# Designing a minibinder for a HEAT repeat protein

The target is a HEAT repeat domain-containing protein from Xanthomonadales.

Target sequence: MRIAPFLLLLAAGAAWAQQPPADPDEAKRVVLRYTRALEVDPLAETAPRARRMLIEWLEGTQDYTVVVCDILGPIPAEKPPHSAELLVQQMFGNVAYQIEHPGEKNRDRLQVAGVESMLKSYSAILAEDDKARIPYLDGLLAEKKQGRLAQHMAPIIAKGCAGKK

Starting binder: MKTRKELVALAERLMKRVKIRGKSTTIFVLVNFVLYVFLRAITDGDEDPEDIEEIAREVARELLERIR

In silico complex, binder last:
Amino acid sequence: MRIAPFLLLLAAGAAWAQQPPADPDEAKRVVLRYTRALEVDPLAETAPRARRMLIEWLEGTQDYTVVVCDILGPIPAEKPPHSAELLVQQMFGNVAYQIEHPGEKNRDRLQVAGVESMLKSYSAILAEDDKARIPYLDGLLAEKKQGRLAQHMAPIIAKGCAGKK
Amino acid sequence: MKTRKELVALAERLMKRVKIRGKSTTIFVLVNFVLYVFLRAITDGDEDPEDIEEIAREVARELLERIR
Repeated sequence: MRIAPFLLLLAAGAAWAQQPPADPDEAKRVVLRYTRALEVDPLAETAPRARRMLIEWLEGTQDYTVVVCDILGPIPAEKPPHSAELLVQQMFGNVAYQIEHPGEKNRDRLQVAGVESMLKSYSAILAEDDKARIPYLDGLLAEKKQGRLAQHMAPIIAKGCAGKK
Repeated sequence: MKTRKELVALAERLMKRVKIRGKSTTIFVLVNFVLYVFLRAITDGDEDPEDIEEIAREVARELLERIR
């Protein structure tokens, strides 16, 4: 094994900076990494580019879908600050869970995984911008801190995921 | 910079990966919001948010008419 395997790894790494990797397994690892990075630093200078890559990957994949349910209360109508970034986070928290748990189909687990990821990003946003407070999410964050997020979300998910398919 | 038509086509492709659930009374608002978010993400810094919201509303109306 000469220099060629090392050069191929470098080329694959460079592709991550601009577009989703062509290798599906590598692309999934990047999706997980970006999803977790956005939980920690959702307002980073690089965050918009990371979200764009996630969306482009989702558009191009044949292997994943995500269900978005009516579980965000007034947010879709009101569009409070950062609500767009928070929806991306909710969706990719769900997708990341699917990647980490192949074959998982439980609606409630997938929806709660998305909400948990979103709440991590929300907490990080509040640490940098206390004017970004969203009362609906404050309520969910309080339930999470008490260990009751899944129990609290169950009736909301049952109602919000019903209806048109 | 993408054209309006290219943005509409991209939004429609993205909705193939995203399944939206909601009551008939709220589904349009949710679909509009999801499309707005997607278009904002793929055009970040390149388009006026009000133009993106107009495109999102147009595509949401078209998609909901097709699934009635």

Every structure and binding effect described here is computed, not measured.

## 1. L30→G and Y36→F

Carrying L30→G and Y36→F, the binder is predicted to bind worse than the starting design, which remains the running best. In binder helix 2, L30 rests against the target's C69, D70 and P76, and glycine gives up these contacts. F36 meets target K79 just as tyrosine does. Glycine, which also destabilizes helices, is the likelier cause, though the mutations are not tested separately.

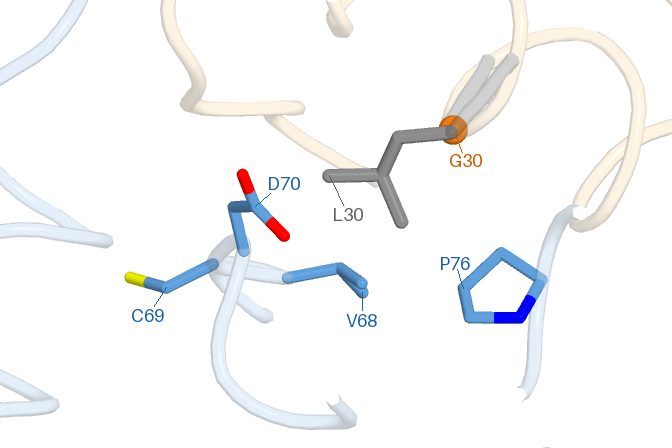
L30→G near target V68, C69, D70 and P76, with the old side chain gray, the new one orange and target residues blue. Only one of the repeated predictions is pictured each time, with dashes for its possible hydrogen bonds; the text goes by what most predictions agree on, which may be fewer bonds.

## 2. R13→Y and F33→M

Swap in R13→Y and F33→M, and the binder ends up much weaker in the prediction. In helix 1, tyrosine still touches target E59 but cannot form arginine's salt bridge. In helix 2, methionine keeps the target's P76, S83 and L87 but loses I75 and K79, which the broad aromatic ring reaches. Either loss could matter.

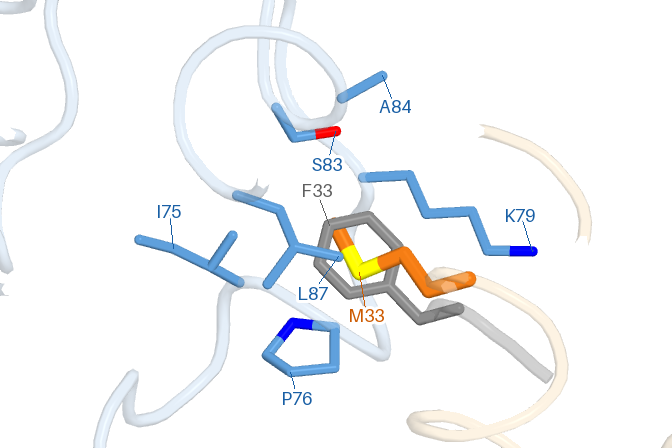
F33→M among target I75, P76, K79, S83 and L87.

## 3. K19→E

Next to the running best, the K19→E variant is predicted to bind better, and the mutation is carried forward. Position 19 lies in the binder's strand. With either side chain, it touches target V67 and forms backbone hydrogen bonds with target V66 and V68, so these contacts do not explain the gain. A negative charge may suit the nearby lysine-rich end of the target. Elsewhere, binder R17 and N32 gain hydrogen bonds.

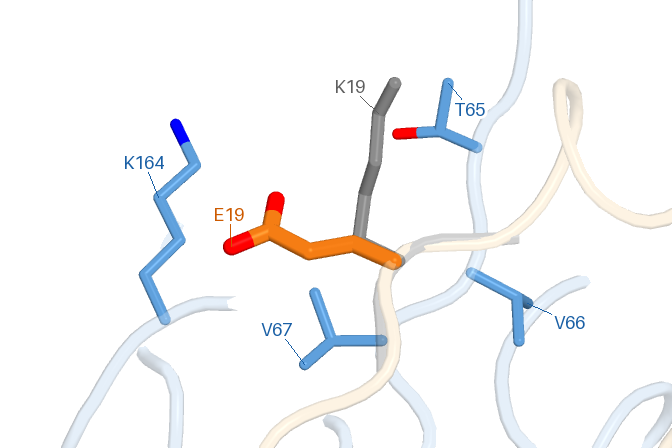
K19→E beside target T65, V66, V67 and K164.

## 4. T26→R

T26→R appears strongly detrimental to predicted binding. The small loop threonine hydrogen-bonds to target D70, whereas arginine only grazes target K165. Binder V29 and L30 also lose contact with target A77 and P76, respectively, suggesting that the long side chain unsettles the start of helix 2.

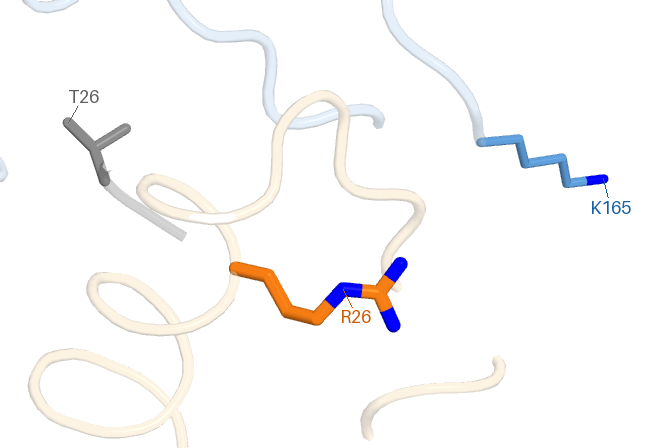
T26→R near target K165, with the old binder overlaid on the new pose.

## 5. F33→R and A41→E

Comparing F33→R plus A41→E with the running best gives a prediction of worse binding. Arginine hydrogen-bonds to target S83, but abandons the target's nonpolar I75, P76 and L87 and brings a positive charge close to its K79. Farther along helix 2, E41 gains a salt bridge with target R51. That gain plausibly fails to repay the loss of the ring.

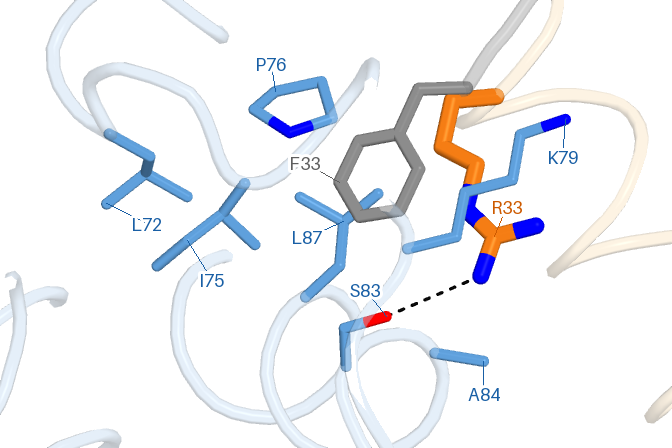
F33→R among target I75, P76, K79, S83 and L87.

## 6. R21→I

R21→I, within the binder's strand, has a neutral influence on predicted binding and is not kept. Arginine's hydrogen bonds to the backbone of target C161 and G163 disappear, while the backbone pairing with target V68 and D70 survives. The pairing may matter more here than the side chain.

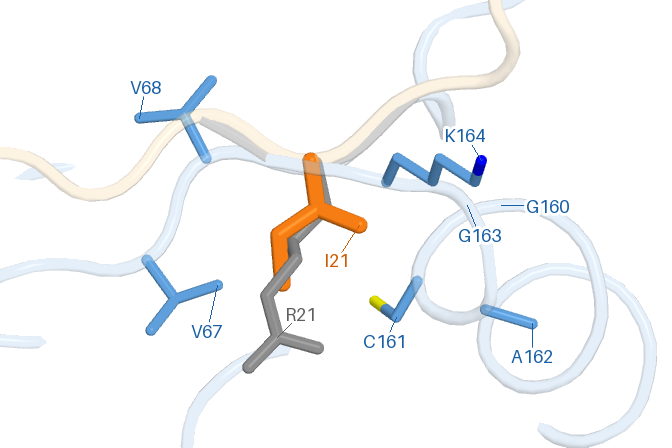
R21→I beside target V67, V68, C161 and G163.

## 7. R17→H

Carrying R17→H, the binder is unchanged in predicted binding, so arginine stays. At the end of helix 1, arginine hydrogen-bonds to the backbone of target L58, T61 and Y64. Histidine bonds to the backbone of target L58 and E59, and its own backbone pairs with target V66. One polar arrangement seems to substitute for the other.

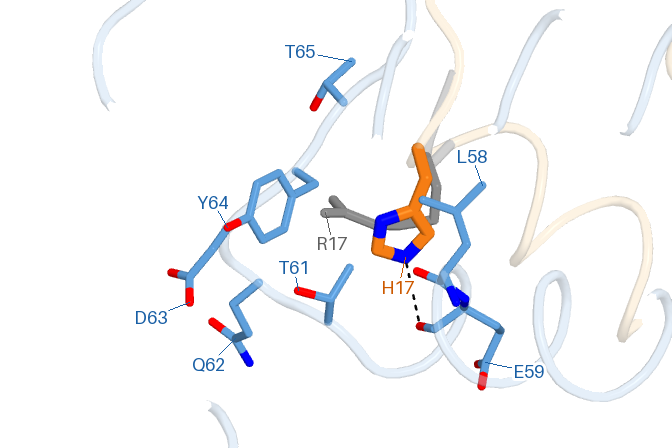
R17→H near target L58, E59, T61 and Y64.

## 8. V18→M

Swap in V18→M and the modelled binding ends up weaker. This strand valine only brushes the target's L58, V66 and M91, while methionine sits against its V66, V68 and M91. However, binder L10 and L14 lose contact with target E59 and I55, respectively. The longer side chain may displace helix 1, and it lacks valine's strand-favoring β-branch.

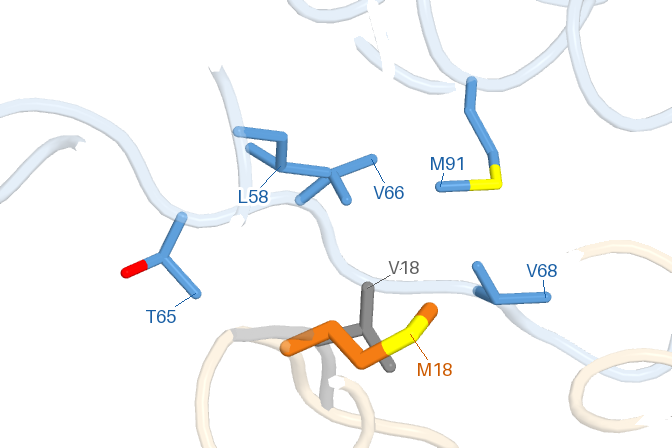
V18→M among target L58, V66, V68 and M91.

## 9. F38→W and D44→N

Next to the running best, the variant with F38→W and D44→N is predicted to bind worse. In helix 2, phenylalanine spans target I55 and M91, but the bulkier tryptophan keeps only I55. In the following loop, neutral asparagine loses aspartate's salt bridge with target R52. Helix 1 sheds contacts too, and this design cannot tell us which mutation is responsible.

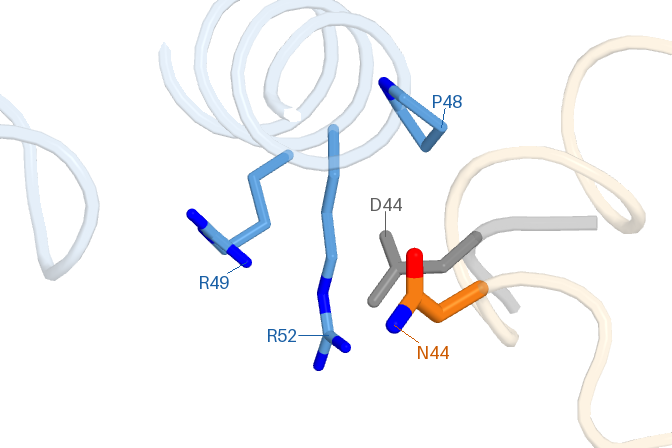
D44→N near target P48, R49 and R52.

## 10. L14→A and I42→L

Together, L14→A and I42→L appear beneficial to predicted binding, and both join K19→E in the running best. In helix 1, alanine keeps target E59 but releases target I55. In helix 2, leucine settles against that same I55, which isoleucine hardly reaches. The binder's strand also gains contacts with target V67 and V68. The pair may let the binder seat better, but neither mutation can be credited alone.

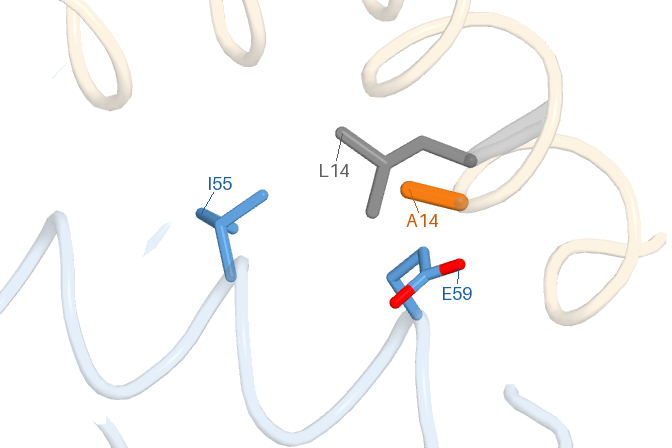
L14→A beside target I55 and E59.

## 11. V37→A

For V37→A against the running best, the prediction is equivalent binding, and valine stays. Both side chains reach from helix 2 to the target's A84 and L87, so a small nonpolar group seems sufficient.

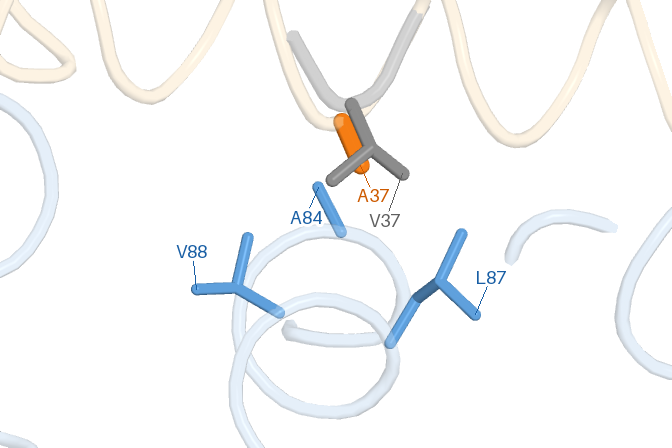
V37→A facing target A84, L87 and V88.

## 12. I27→Y and D44→E

Within the binding region, I27→Y and D44→E have a neutral influence on computed binding, and neither is kept. At the start of helix 2, tyrosine touches target K165 as isoleucine does. Glutamate preserves the salt bridge with target R52 and extends to target P48 and R49, without evident benefit.

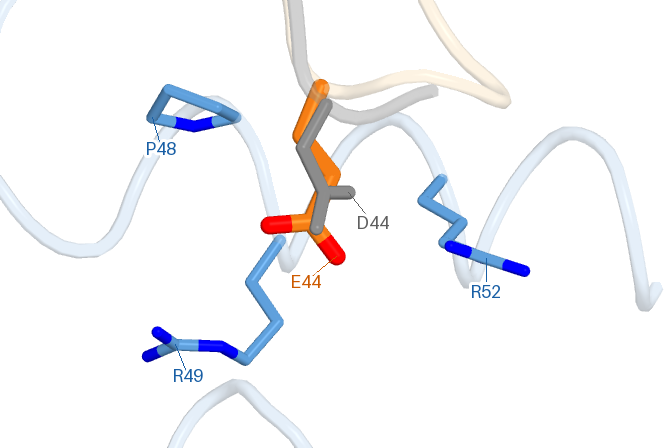
D44→E near target P48, R49 and R52.

## 13. T26→R and I67→E

Carrying T26→R and I67→E, the binder is greatly impaired in predicted binding. Arginine loses threonine's contact with target D70 and finds no lasting partner, and the binder shifts on the target. Position 67, in helix 3, makes no stable target contact in either form, though it could affect the fold. Since T26→R alone is very damaging in design 4, it is the likely cause.

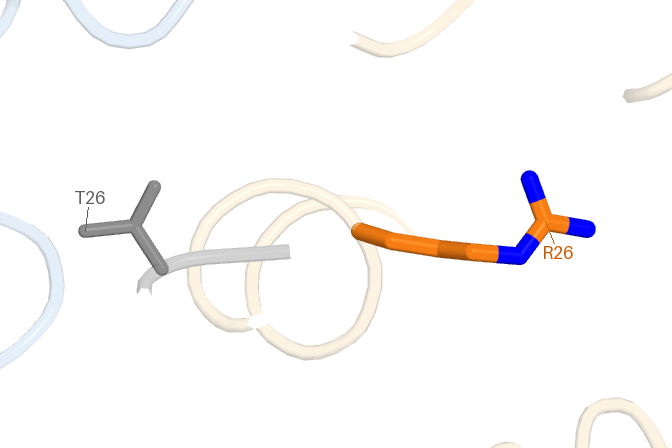
T26→R with the old binder overlaid on the new pose and no target residue close enough to draw.

## 14. I20→V and R21→I

Swap in I20→V and R21→I, and the binder is expected to bind much like the running best, which stands. The shorter valine nearly loses target V68. Isoleucine at 21 keeps the backbone pairing with V68 but not with target D70. This end of the strand seems to tolerate some loosening.

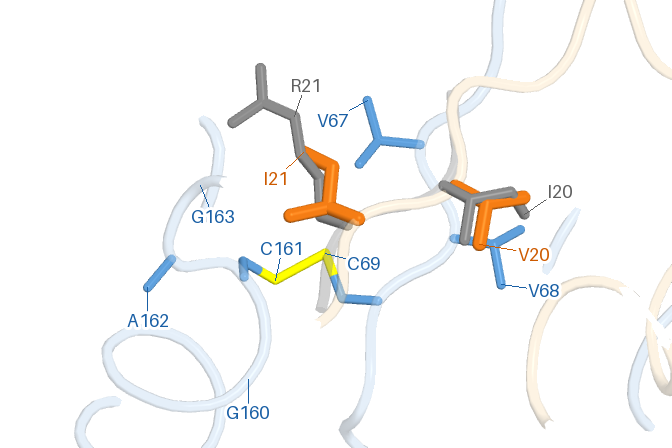
I20→V and R21→I beside target V67, V68, C69 and C161.

## 15. I27→Y

Next to the running best, the I27→Y variant is predicted to bind about equally well and is not kept. Either residue leans on K165, the last residue of the target chain. As in design 12, the ring seems to add little, perhaps because chain ends tend to be mobile.

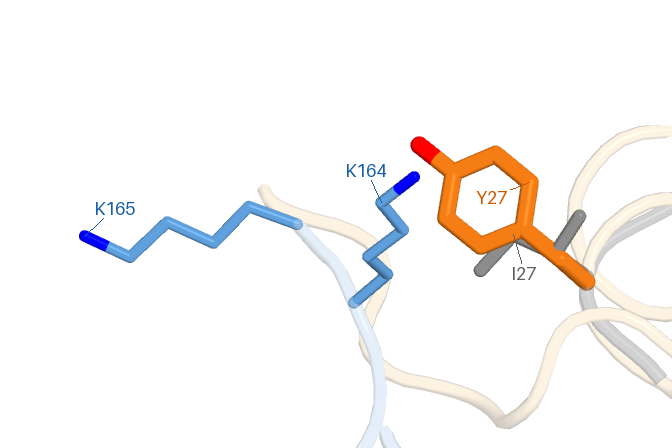
I27→Y beside target K164 and K165.

## 16. L10→A and D44→L

L10→A with D44→L appears inconsequential for predicted binding, and neither is kept. In helix 1, alanine all but loses target E59. Leucine at 44 lies against the target's P48, R49 and R52 without a salt bridge. That bridge thus looks replaceable by packing, so the loss in design 9 may reflect the tryptophan or asparagine's scant contact.

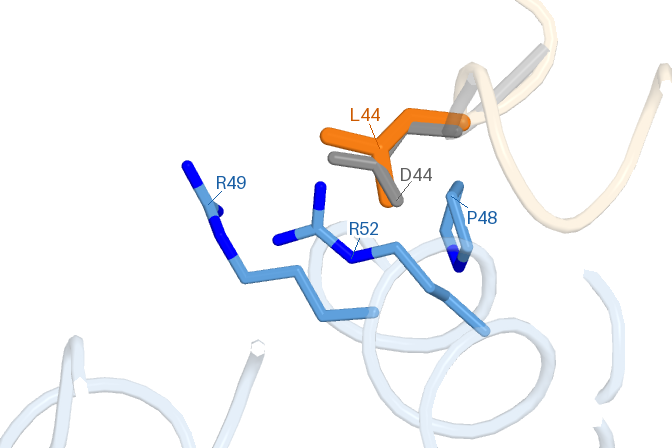
D44→L near target P48, R49 and R52.

## 17. E53→Q

Comparing E53→Q with the running best gives equivalent computed binding, so glutamate stays. Glutamine in helix 3 still touches target K79 but loses the salt bridge. Such bridges often contribute little when water competes for both charges, which may apply here.

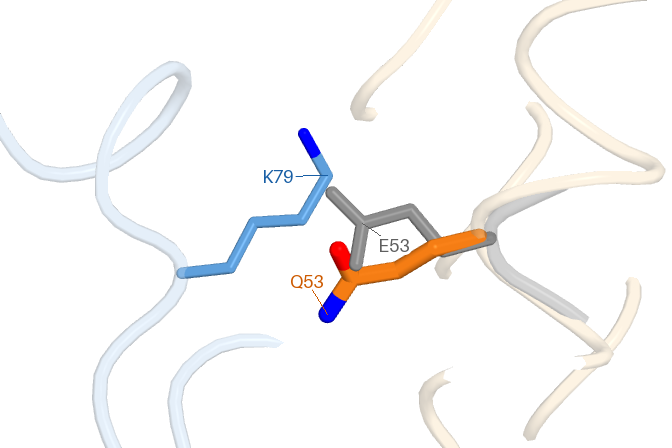
E53→Q beside target K79.

## 18. L10→R and Y36→E

Within the binding region, L10→R and Y36→E together disfavor predicted binding. Arginine forms salt bridges with target E56 and E59, and glutamate forms one with target K79. Meanwhile, binder I20, R21 and T26 lose their packing against target V68, V67 and D70, respectively. The new charge pairs may not offset those losses and the cost of shedding water.

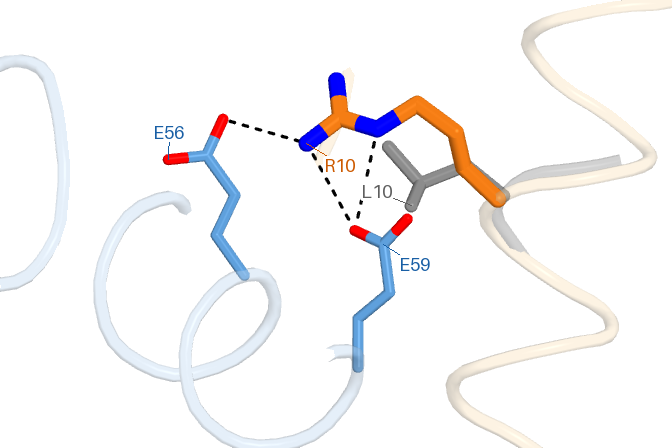
L10→R facing target E56 and E59.

## 19. A41→Y

Carrying A41→Y, the binder is impaired in predicted binding. In helix 2, alanine touches only target R51. Tyrosine also reaches the target's P48, I55 and V88 and hydrogen-bonds to its R51 and E85. Yet binder L10 and A14 lose target E59, and binder V18 loses target V68. As in design 8, added bulk may improve one spot while disturbing the wider fit.

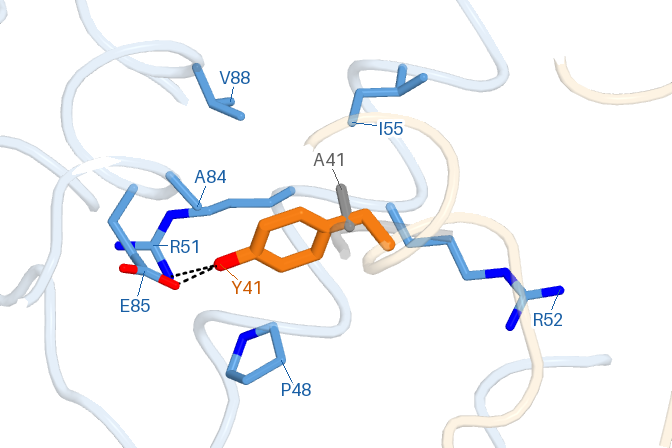
A41→Y among target P48, R51, I55, E85 and V88.

## What the predictions favor

The overall best is design 10, which carries K19→E, L14→A and I42→L. It is predicted to bind better than the start, with a confidently modelled interface.

Final binder: MKTRKELVALAERAMKRVEIRGKSTTIFVLVNFVLYVFLRALTDGDEDPEDIEEIAREVARELLERIR

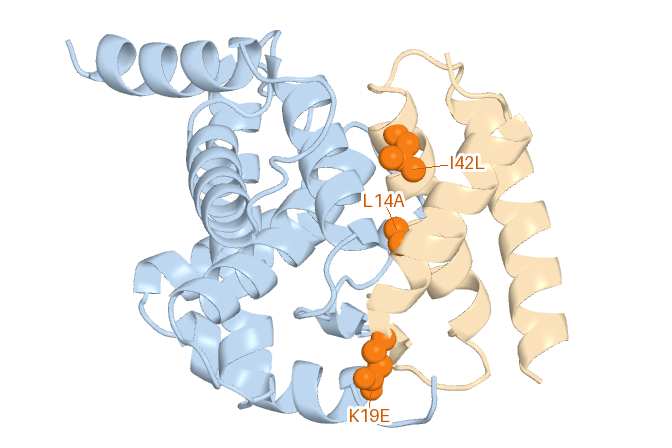
The final complex, with the target pale blue, the binder pale orange and side chains that differ from the start as orange spheres.

The predictions favor a binder whose residues 17 to 21 pair through their backbone with target V66, V68 and D70, with valine at 18 and glutamate at 19. Helix 2 supplies nonpolar packing: L30 on target P76, F33 across target I75, P76 and L87, and F38 on target I55 and M91. These are best retained, although each is changed only alongside another mutation. The same holds for binder R13, which pairs with target E59. Small A14 and nonpolar L42 are favored together.

Binder positions 17, 20, 21, 27, 37 and 53 tolerate the substitutions tried, and 44 accepts glutamate or leucine. The predictions argue most clearly against arginine in place of the small, polar T26, and also against extra bulk at 18 or 41. They give no reason to add salt bridges or local contacts at the expense of the fit elsewhere.